Fitting a minibinder to a phage head-tail connector protein

How can a binder cover a surface where greasy side chains and small alanines lie right beside acidic groups? Nonpolar atoms favor being shielded from water, while charges are costly to bury without a partner. This is the problem posed by a largely helical site on the phage gp6-like head-tail connector protein from Hyphomicrobiales.

The target sequence, which may be one domain of the protein: MNNIDLTRLVTAEGKQAAAYASLIATHTAAIQMHLDATAQQRQYDGIQTAVSYRDDPNPQFAAEAEALFVWRSAVWTYANAELENVQSGARIQPGIDELIGELPELVWP

The starting design, a helical minibinder of 86 residues: LAILEEQVEGAERGEYDFDNTFLIYVFIRNQIAELEAEGSGEAKEIIKILNPFAKRLQKILVKKMQERKKRARKRRKKKKGGKDNQ

Modelled complex:
């Protein structure tokens, strides 16, 4: 309680908001890299290219695109929920590698 | 640019963990984005130097993600199940 500088408290609040925005961008980029790397396991250029094959006449491409489409949604749903937990204080901010390891797993058709 | 090259080479030698390697990558990508917005001839020359650095780090990070995925499965299985199962 002692030694808390009111100027530092105001500055810390501002710095904390900027730090959270930077951390959000960093974790978002890591999730994006994870999505792309997963699509590249089946030689798609990235996740956006892979999901573009939804309803493709080739049944294997269509099945993979559908699985990736559903999986991508599950990944971002989990990530957004965890972001809300961090912002509310329900969760201590995870490391990048830790968060990636918690994401829903893709089941290839 | 000499400092960044040193950091990229260190990452290739395995001197940084995933989080730190990723932070260097994000820094370089952010610099490229700012230079692209500037659009000057000098900015374009710097981007030519930075793009290879970003690609080298991306390769390392993708490889680490694939390796971490295997370890994360092992760790998750071991960490939680032993206490709550009868």
């Amino acid at each position: 309680m002692n030694n808390i500088d009111l100027t530092r408290l105001v500055t810390a609040e501002g710095k904390q908001a900027a730090a959270y925005a930077s951390l959000i961008a960093t974790h978002t980029a890591a999730i994006q890299m994870h999505l792309d790397a997963t699509a590249q396991q089946r030689q798609y250029d990235g996740i956006q290219t892979a999901v573009s094959y939804r309803d493709d006449p080739n049944p294997q491409f269509a099945a993979e695109a559908e699985a990736l489409f559903v999986w991508r949604s599950a990944v971002w749903t989990y990530a957004n929920a965890e972001l809300e937990n961090v912002q509310s204080g329900a969760r201590i901010q995870p490391g990048i590698d830790e968060l990636i390891g918690e994401l829903p797993e893709l089941v290839w058709p | 640019l000499a400092i960044l090259e040193e950091q990229v080479e260190g990452a290739e030698r395995g001197e940084y963990d995933f989080d730190n390697t990723f932070l260097i990558y994000v820094f370089i990508r952010n610099q490229i984005a700012e230079l692209e917005a500037e659009g000057s001839g000098e900015a374009k020359e710097i981007i030519k130097i930075l793009n290879p650095f970003a690609k080298r780090l991306q390769k390392i990070l993708v490889k680490k993600m694939q390796e971490r995925k295997k370890r994360a499965r092992k760790r998750r299985k071991k960490k939680k199940g032993g206490k709550d199962n009868q």

At the start, the binder's second helix sets Phe18, Asp19, Phe22 and Tyr25 against the target, and its third helix adds Leu61, Val62, Met65, Arg68 and Arg73. Each trial mutates the best design so far, initially this one, and the target never changes. Every structure and binding outcome here is computed, not measured.

Problem: Trial 1 changes aspartate 19 to asparagine and phenylalanine 22 to arginine in the second helix. True or false: the variant is predicted to bind less tightly than the starting design.

Solution: True, so neither mutation is kept. Binder Asp19 hydrogen-bonds to the backbone of target Ile96 and Asp97, while binder Phe22 lies against target Thr26, Ala29, Ala30, Met33 and Ile96. The variant has no reliable placement on the target, and this trial cannot divide the blame.

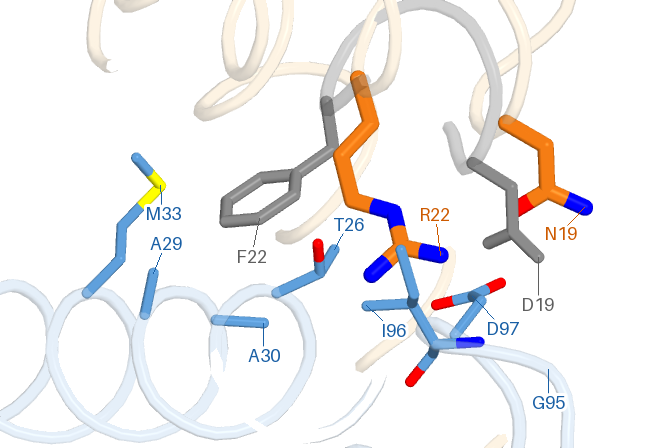
Aspartate 19 to asparagine and phenylalanine 22 to arginine, with old side chains gray, new ones orange, and target residues including Met33, Ile96 and Asp97 blue. Dashes in these pictures mark polar contacts in a single prediction; only those that persist from model to model count as bonds in the text.

Problem: In trial 2, does valine 62 to glutamine, in the third helix, hurt binding?

Solution: Yes, it hurts predicted binding, and valine stays. Binder Val62 touches target Met33 and Ala37, whereas the variant's position is uncertain. These nonpolar neighbors probably offer a polar amide little in exchange for the water it would lose.

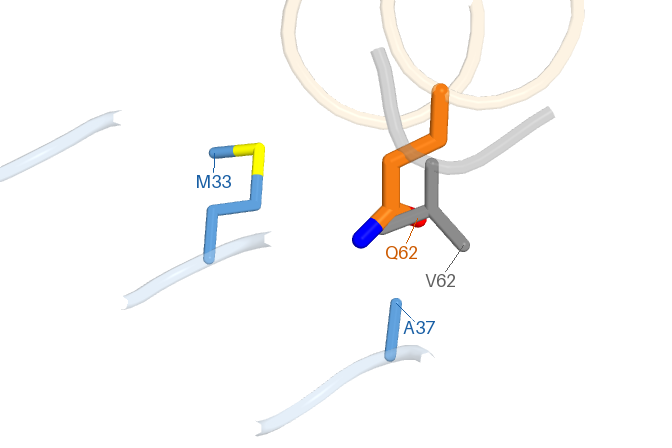
Valine 62 to glutamine beside target Met33 and Ala37.

Problem: In trial 3, would you expect arginine 68 to tyrosine, in the third helix, to loosen the binder's hold?

Solution: Yes, the modelled hold loosens, and the mutation is dropped. Binder Arg68 forms a salt bridge with target Asp97. A neutral ring cannot do that and may fit awkwardly here, though no dependable arrangement emerges to confirm it.

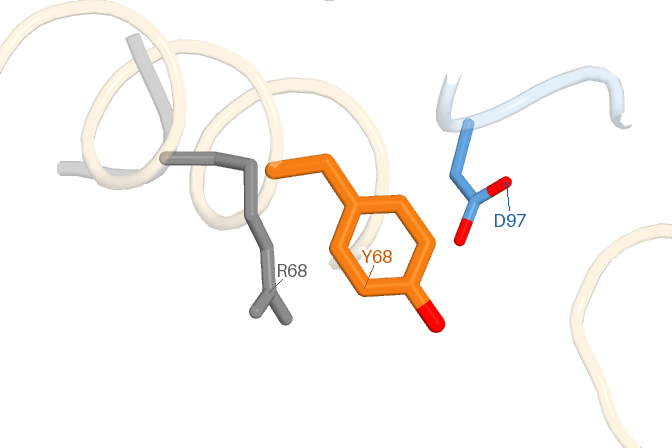
Arginine 68 to tyrosine beside target Asp97.

Problem: In trial 4, is binding impaired by phenylalanine 22 to arginine alone?

Solution: Yes, predicted binding is impaired, so phenylalanine stays. The variant finds no convincing seat, plausibly because a charge replaces the ring covering the nonpolar patch around target Ala29, Ala30 and Met33. This mutation is therefore harmful even without its partner from trial 1.

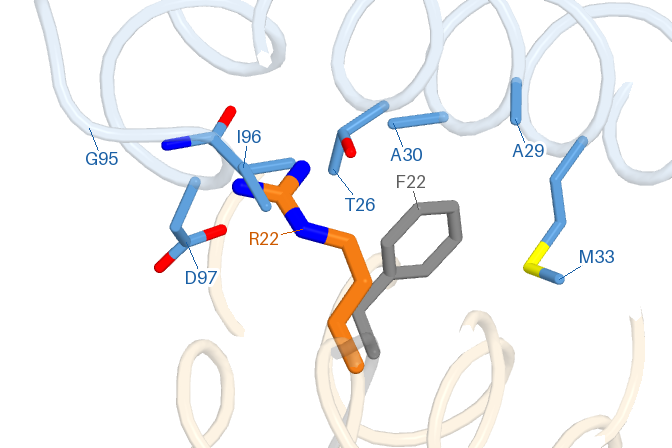
Phenylalanine 22 to arginine among target Thr26, Ala29, Ala30, Met33 and Ile96.

Problem: Trial 5 pairs valine 62 to methionine with arginine 68 to asparagine. True or false: the variant is predicted to bind less tightly than the starting design.

Solution: True, and both are discarded. Methionine needs more room than valine beside target Met33 and Ala37, and asparagine cannot form a salt bridge with target Asp97. Either could matter, but the complex is too uncertain to tell.

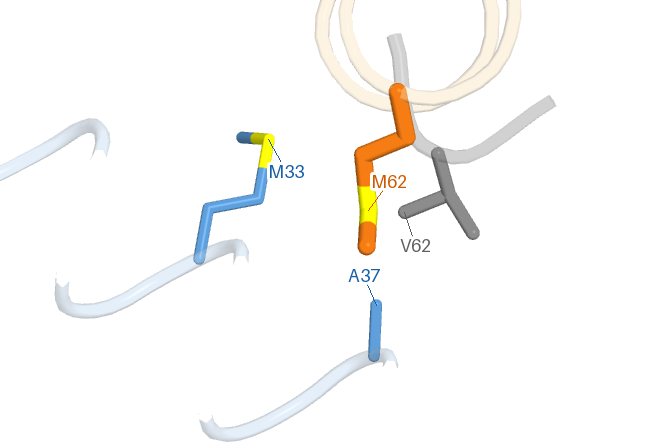
Valine 62 to methionine beside target Met33 and Ala37.

Problem: In trial 6, does combining leucine 61 to valine with arginine 68 to lysine hurt binding?

Solution: Yes, computed binding suffers, and the starting design remains the best so far. Valine has less reach than the leucine touching target Met33, while lysine keeps a positive charge for target Asp97. The variant cannot be placed reliably, so preserving that charge is apparently not enough in this pair.

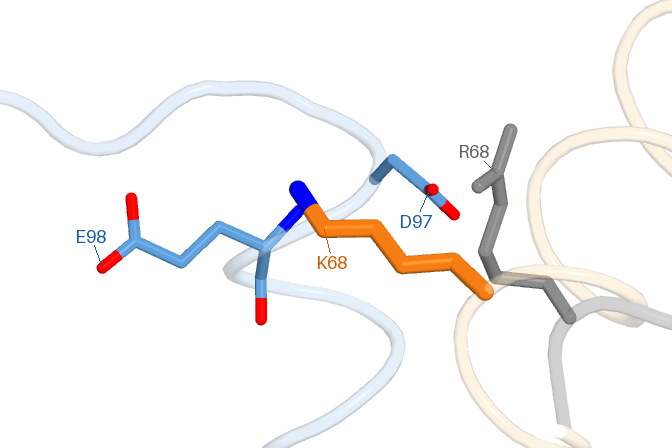
Arginine 68 to lysine near target Asp97 and Glu98.

Problem: In trial 7, would you expect arginine 68 to isoleucine to loosen the binder's hold?

Solution: No, the predicted hold tightens greatly, making this the best design so far. Binder Ile68 gives up the salt bridge but still touches target Asp97 and now meets target Ile100. Binder Met65 also gains contact with target Ala30, and binder Lys69 with target His34. A compact, branched hydrocarbon seems to seat the helix in a way that arginine and tyrosine do not. The gain comes even though binder Asp19 now lies near the like charge of target Asp97.

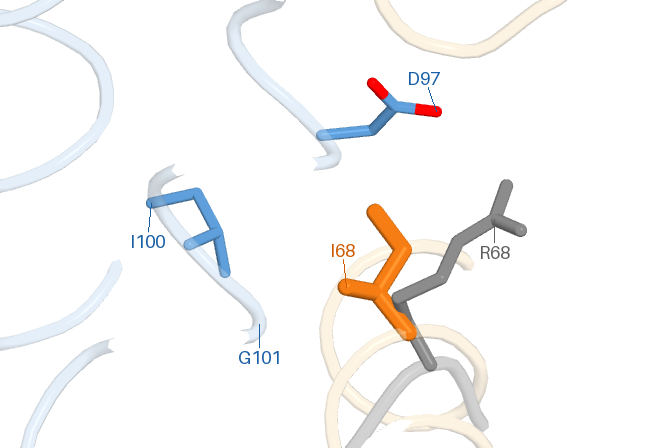
Arginine 68 to isoleucine beside target Asp97, Ile100 and Gly101.

Problem: In trial 8, is binding impaired by phenylalanine 27 to tyrosine, in the second helix?

Solution: No, predicted binding is roughly preserved, and the mutation is not adopted. Neither ring makes lasting contact with the target, which may explain why the added hydroxyl matters little. The binder does shift, and its Val62 loses touch with target Met33.

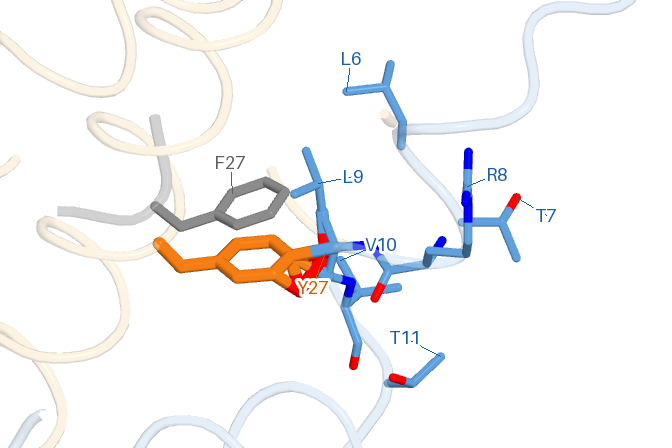
Phenylalanine 27 to tyrosine with the target stretch from Leu6 to Thr11.

Problem: Trial 9 changes leucine 1 to arginine at the binder's tip and glutamine 7 to methionine in its first helix. True or false: the variant is predicted to bind less tightly than the best design so far.

Solution: True, so neither is kept. The original residues have no consistent target partners, whereas binder Arg1 grazes target Leu6 and binder Met7 rests on target Val10. These added contacts do not explain the decline.

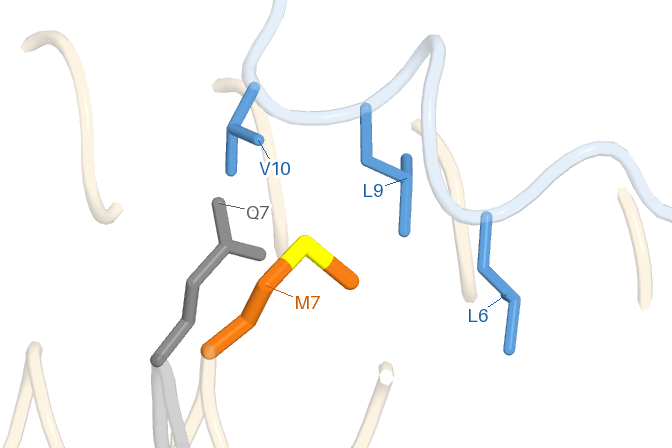
Glutamine 7 to methionine near target Leu6, Leu9 and Val10.

Problem: In trial 10, does isoleucine 68 to valine hurt binding?

Solution: Yes, it hurts modelled binding, and isoleucine stays. Both side chains touch target Asp97 and Ile100. Valine is one carbon smaller, so it probably fills the same space less completely.

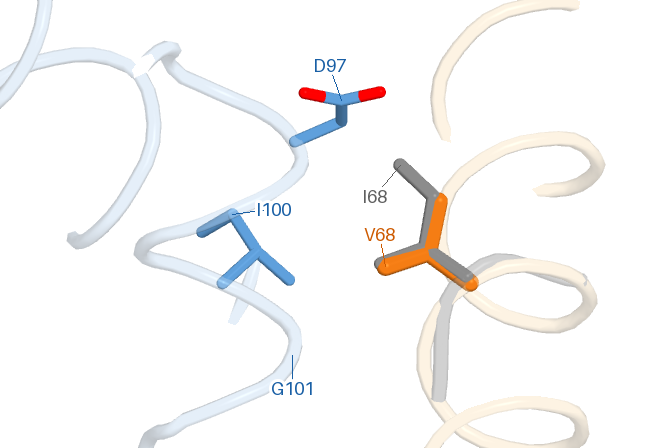
Isoleucine 68 to valine beside target Asp97, Ile100 and Gly101.

Problem: In trial 11, would you expect aspartate 19 to glycine to loosen the binder's hold?

Solution: Yes, the computed hold loosens greatly, so aspartate stays. Glycine removes the negative charge near target Asp97, but also the contact with target Ile96 and the hydrogen bonds to both residues' backbone. Those interactions probably outweigh any repulsion, and glycine's flexibility may also unsettle the second helix.

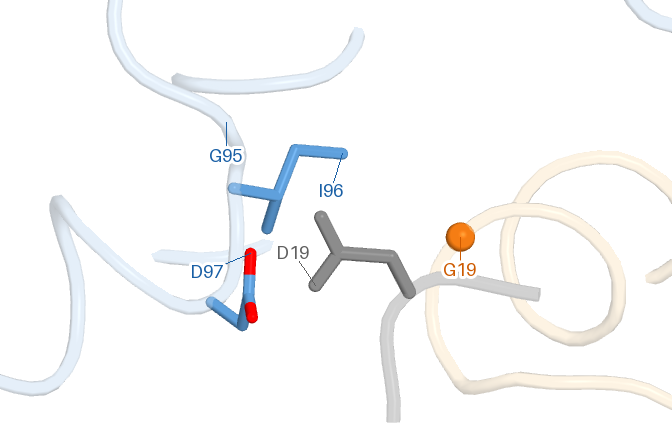
Aspartate 19 to glycine beside target Gly95, Ile96 and Asp97.

Problem: In trial 12, is binding impaired by phenylalanine 22 to arginine together with lysine 69 to arginine?

Solution: Yes, predicted binding is severely impaired, and both are dropped. From the third helix, binder Lys69 touches target His34 and Ile100, hydrogen-bonds to the backbone of target Ile100, Gly101 and Leu103, and pairs with the charge of target Glu105. Arginine's broader tip might not fit this niche. However, the variant has no trustworthy placement, and the mutation at binder position 22 was harmful alone, so the cost of replacing lysine is unknown.

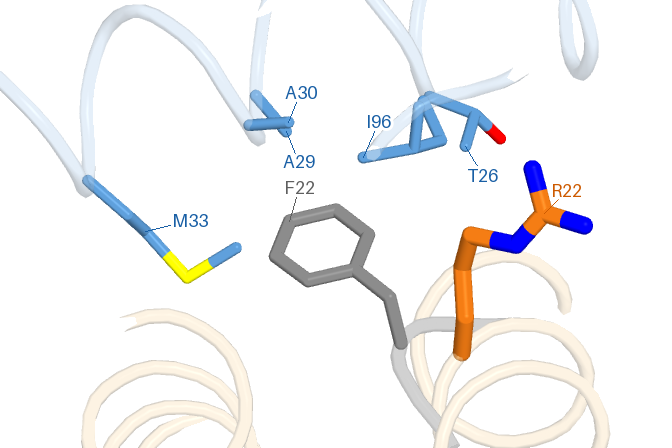
Phenylalanine 22 to arginine with target Thr26, Ala29, Ala30, Met33 and Ile96.

Problem: Trial 13 changes glutamine 58 to leucine in the third helix. True or false: the variant is predicted to bind less tightly than the best design so far.

Solution: True, by a wide margin, and glutamine stays. Binder Gln58 only brushes target Met33. Leucine settles against that methionine, while binder Val62 loses contact with it. The new contact may disturb the surrounding packing, but the same loss was tolerated in trial 8, so the size of the drop is unexplained.

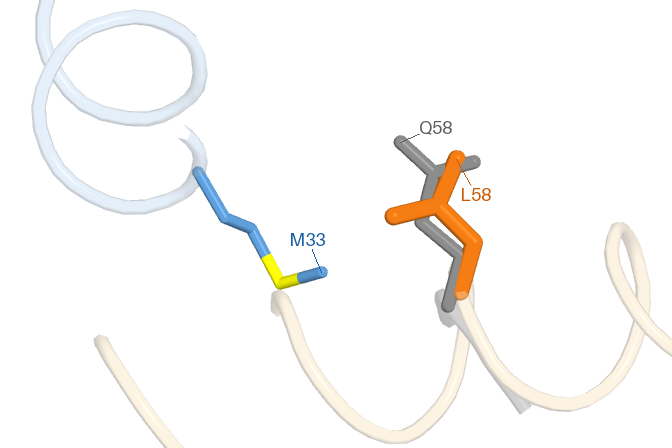
Glutamine 58 to leucine beside target Met33.

Problem: In trial 14, does valine 62 to tryptophan with alanine 72 to serine, both in the third helix, hurt binding?

Solution: Yes, it badly hurts predicted binding, and neither is kept. Binder Val62 fits against target Met33 and Ala37, and binder Ala72 against target Gly101, but the variant has no clear docking position. Tryptophan's bulk could push the helices apart, although serine's hydroxyl may also contribute.

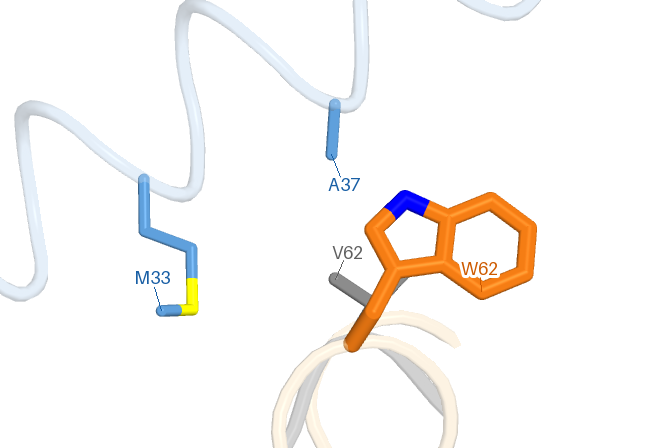
Valine 62 to tryptophan beside target Met33 and Ala37.

Problem: In trial 15, would you expect arginine 13 to asparagine, in the first helix, and methionine 65 to leucine, in the third, to loosen the hold?

Solution: No, the modelled hold is about the same, and the best design so far stands. Neither residue at binder position 13 engages the target steadily. Binder Leu65 keeps methionine's contacts with target Met33 and His34 and trades target Ala30 for Ile100. Binder Phe22 parts from target Ile96, and binder Val62 from target Met33, so gains and losses may cancel.

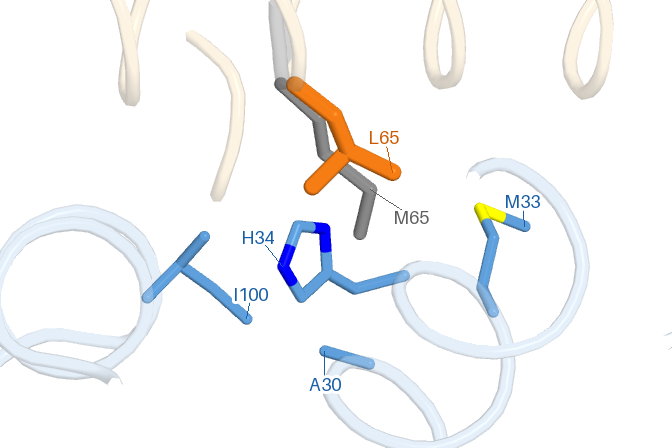
Methionine 65 to leucine among target Ala30, Met33, His34 and Ile100.

Problem: In trial 16, is binding impaired by phenylalanine 22 to tyrosine together with methionine 65 to leucine?

Solution: Yes, computed binding falls sharply, and the pair is discarded. No reliable complex emerges. Since the leucine was tolerated in trial 15, suspicion falls on tyrosine, whose hydroxyl may lack room or a partner near target Ala29, Ala30 and Met33. It is not tested alone, so this remains an inference.

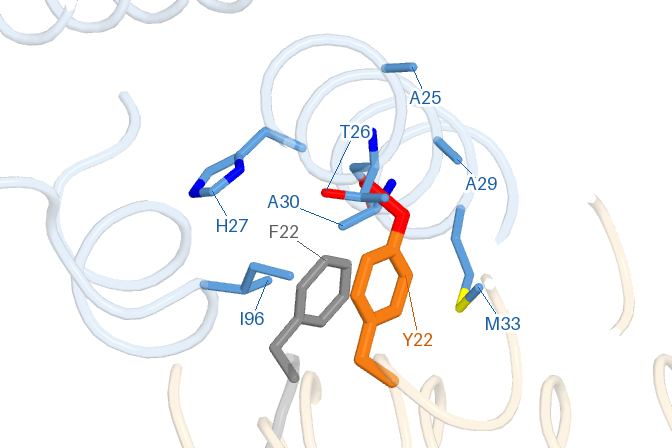
Phenylalanine 22 to tyrosine among target Thr26, Ala29, Ala30, Met33 and Ile96.

Problem: Trial 17 changes tyrosine 25 to valine in the second helix. True or false: the variant is predicted to bind less tightly than the best design so far.

Solution: True, and the predicted loss is large, so tyrosine stays. Binder Tyr25 lies against target Met33, while the variant's placement is unresolved. Valine is probably too short to cover that methionine, and its branching near the backbone is not ideal in a helix.

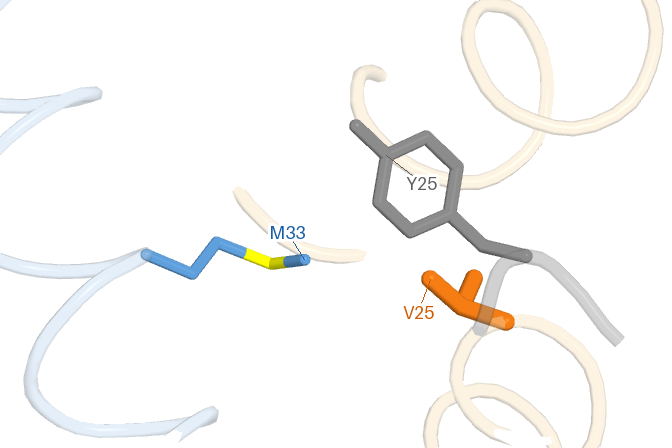
Tyrosine 25 to valine beside target Met33.

Problem: In trial 18, does isoleucine 24 to threonine with valine 26 to tyrosine, both in the second helix, hurt binding?

Solution: No, it helps predicted binding, and this becomes the best design so far. Binder Ile24 has no regular target partner, but threonine hydrogen-bonds to target Lys15. Binder Val26 only skims target Thr26, whereas tyrosine spreads over target Ala25, Thr26 and Ala29, whose small side chains plausibly leave room for a ring. Binder Leu4 and Phe27 gain contact with target Val10 and Gly14 respectively, while binder Val62 leaves target Met33. The broader interface may explain the gain, which belongs to the pair.

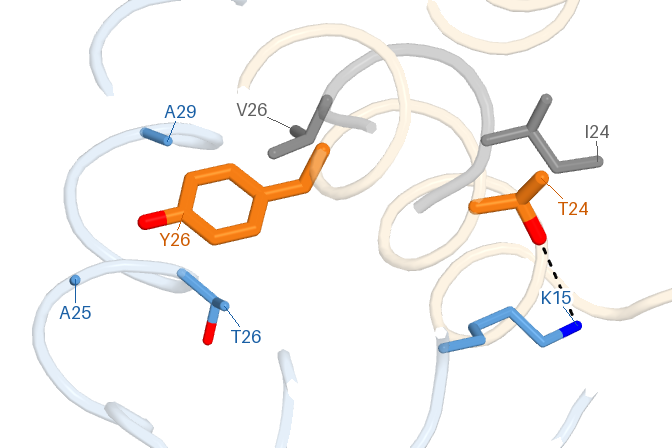
Isoleucine 24 to threonine and valine 26 to tyrosine with target Lys15, Ala25, Thr26 and Ala29.

Problem: In trial 19, would you expect isoleucine 3 to aspartate, in the first helix, and methionine 65 to leucine to loosen the hold?

Solution: No, the predicted hold tightens, and both are kept. Either residue at binder position 3 merely grazes target Val10. Binder Met65 by now touches target Ala30, Met33, His34 and Ile100, and leucine retains all but the alanine. The contacts do not explain the improvement, and neither mutation can be credited alone.

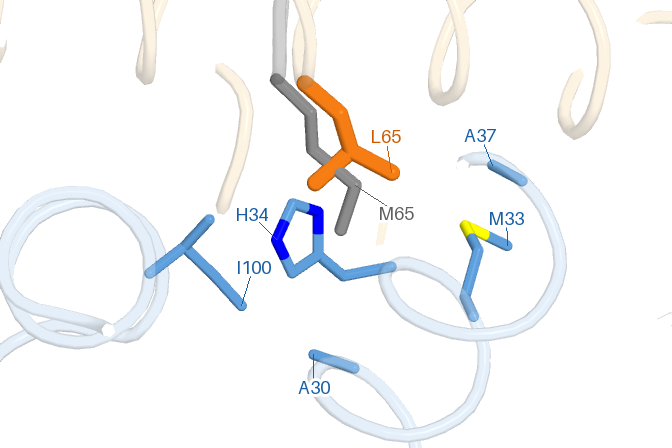
Methionine 65 to leucine among target Ala30, Met33, His34, Ala37 and Ile100.

The design from trial 19 is the best overall, with a confidently modelled interface and far better predicted binding than the start. It carries isoleucine 3 to aspartate, isoleucine 24 to threonine, valine 26 to tyrosine, methionine 65 to leucine and arginine 68 to isoleucine.

Its sequence: LADLEEQVEGAERGEYDFDNTFLTYYFIRNQIAELEAEGSGEAKEIIKILNPFAKRLQKILVKKLQEIKKRARKRRKKKKGGKDNQ

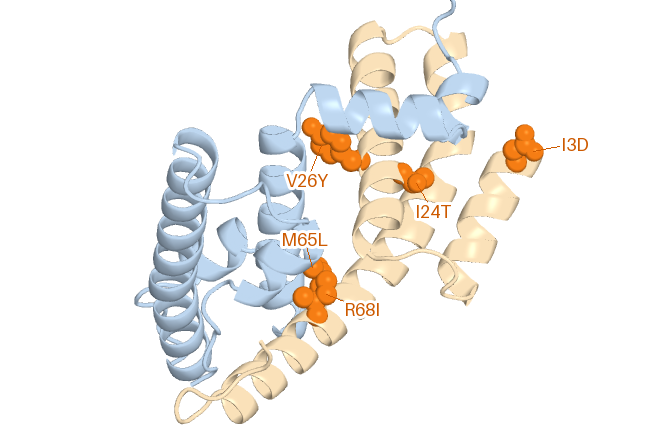
The final complex, with the target pale blue, the binder pale orange and side chains that differ from the start as orange spheres.

What, then, does this target want from a binder? The predictions favor a closely fitted nonpolar center around target Met33, with binder Phe22 and Tyr25 supplying rings and binder Leu61 and Leu65 supplying aliphatic packing, though methionine also serves at 65. They favor a small valine at binder position 62 beside target Ala37. At binder position 68, they prefer isoleucine against target Ile100 to either a smaller valine or a salt-bridging arginine.

Around that center, the favored design places polar groups where they have partners. Binder Asp19 and Lys69 hydrogen-bond to the target's backbone, and binder Lys69, Arg73 and Arg76 meet the negative charge of target Glu105. Binder Thr24 and Tyr26 together extend the interface toward target Lys15 and Ala25.

The predictions argue against a charge at binder position 22, a polar amide at 62, leucine at 58, and smaller side chains like those tried at 19, 25 and 68. Less certainly, since each comes with a second mutation, they also disfavor a hydroxyl at 22 and extra bulk at 62.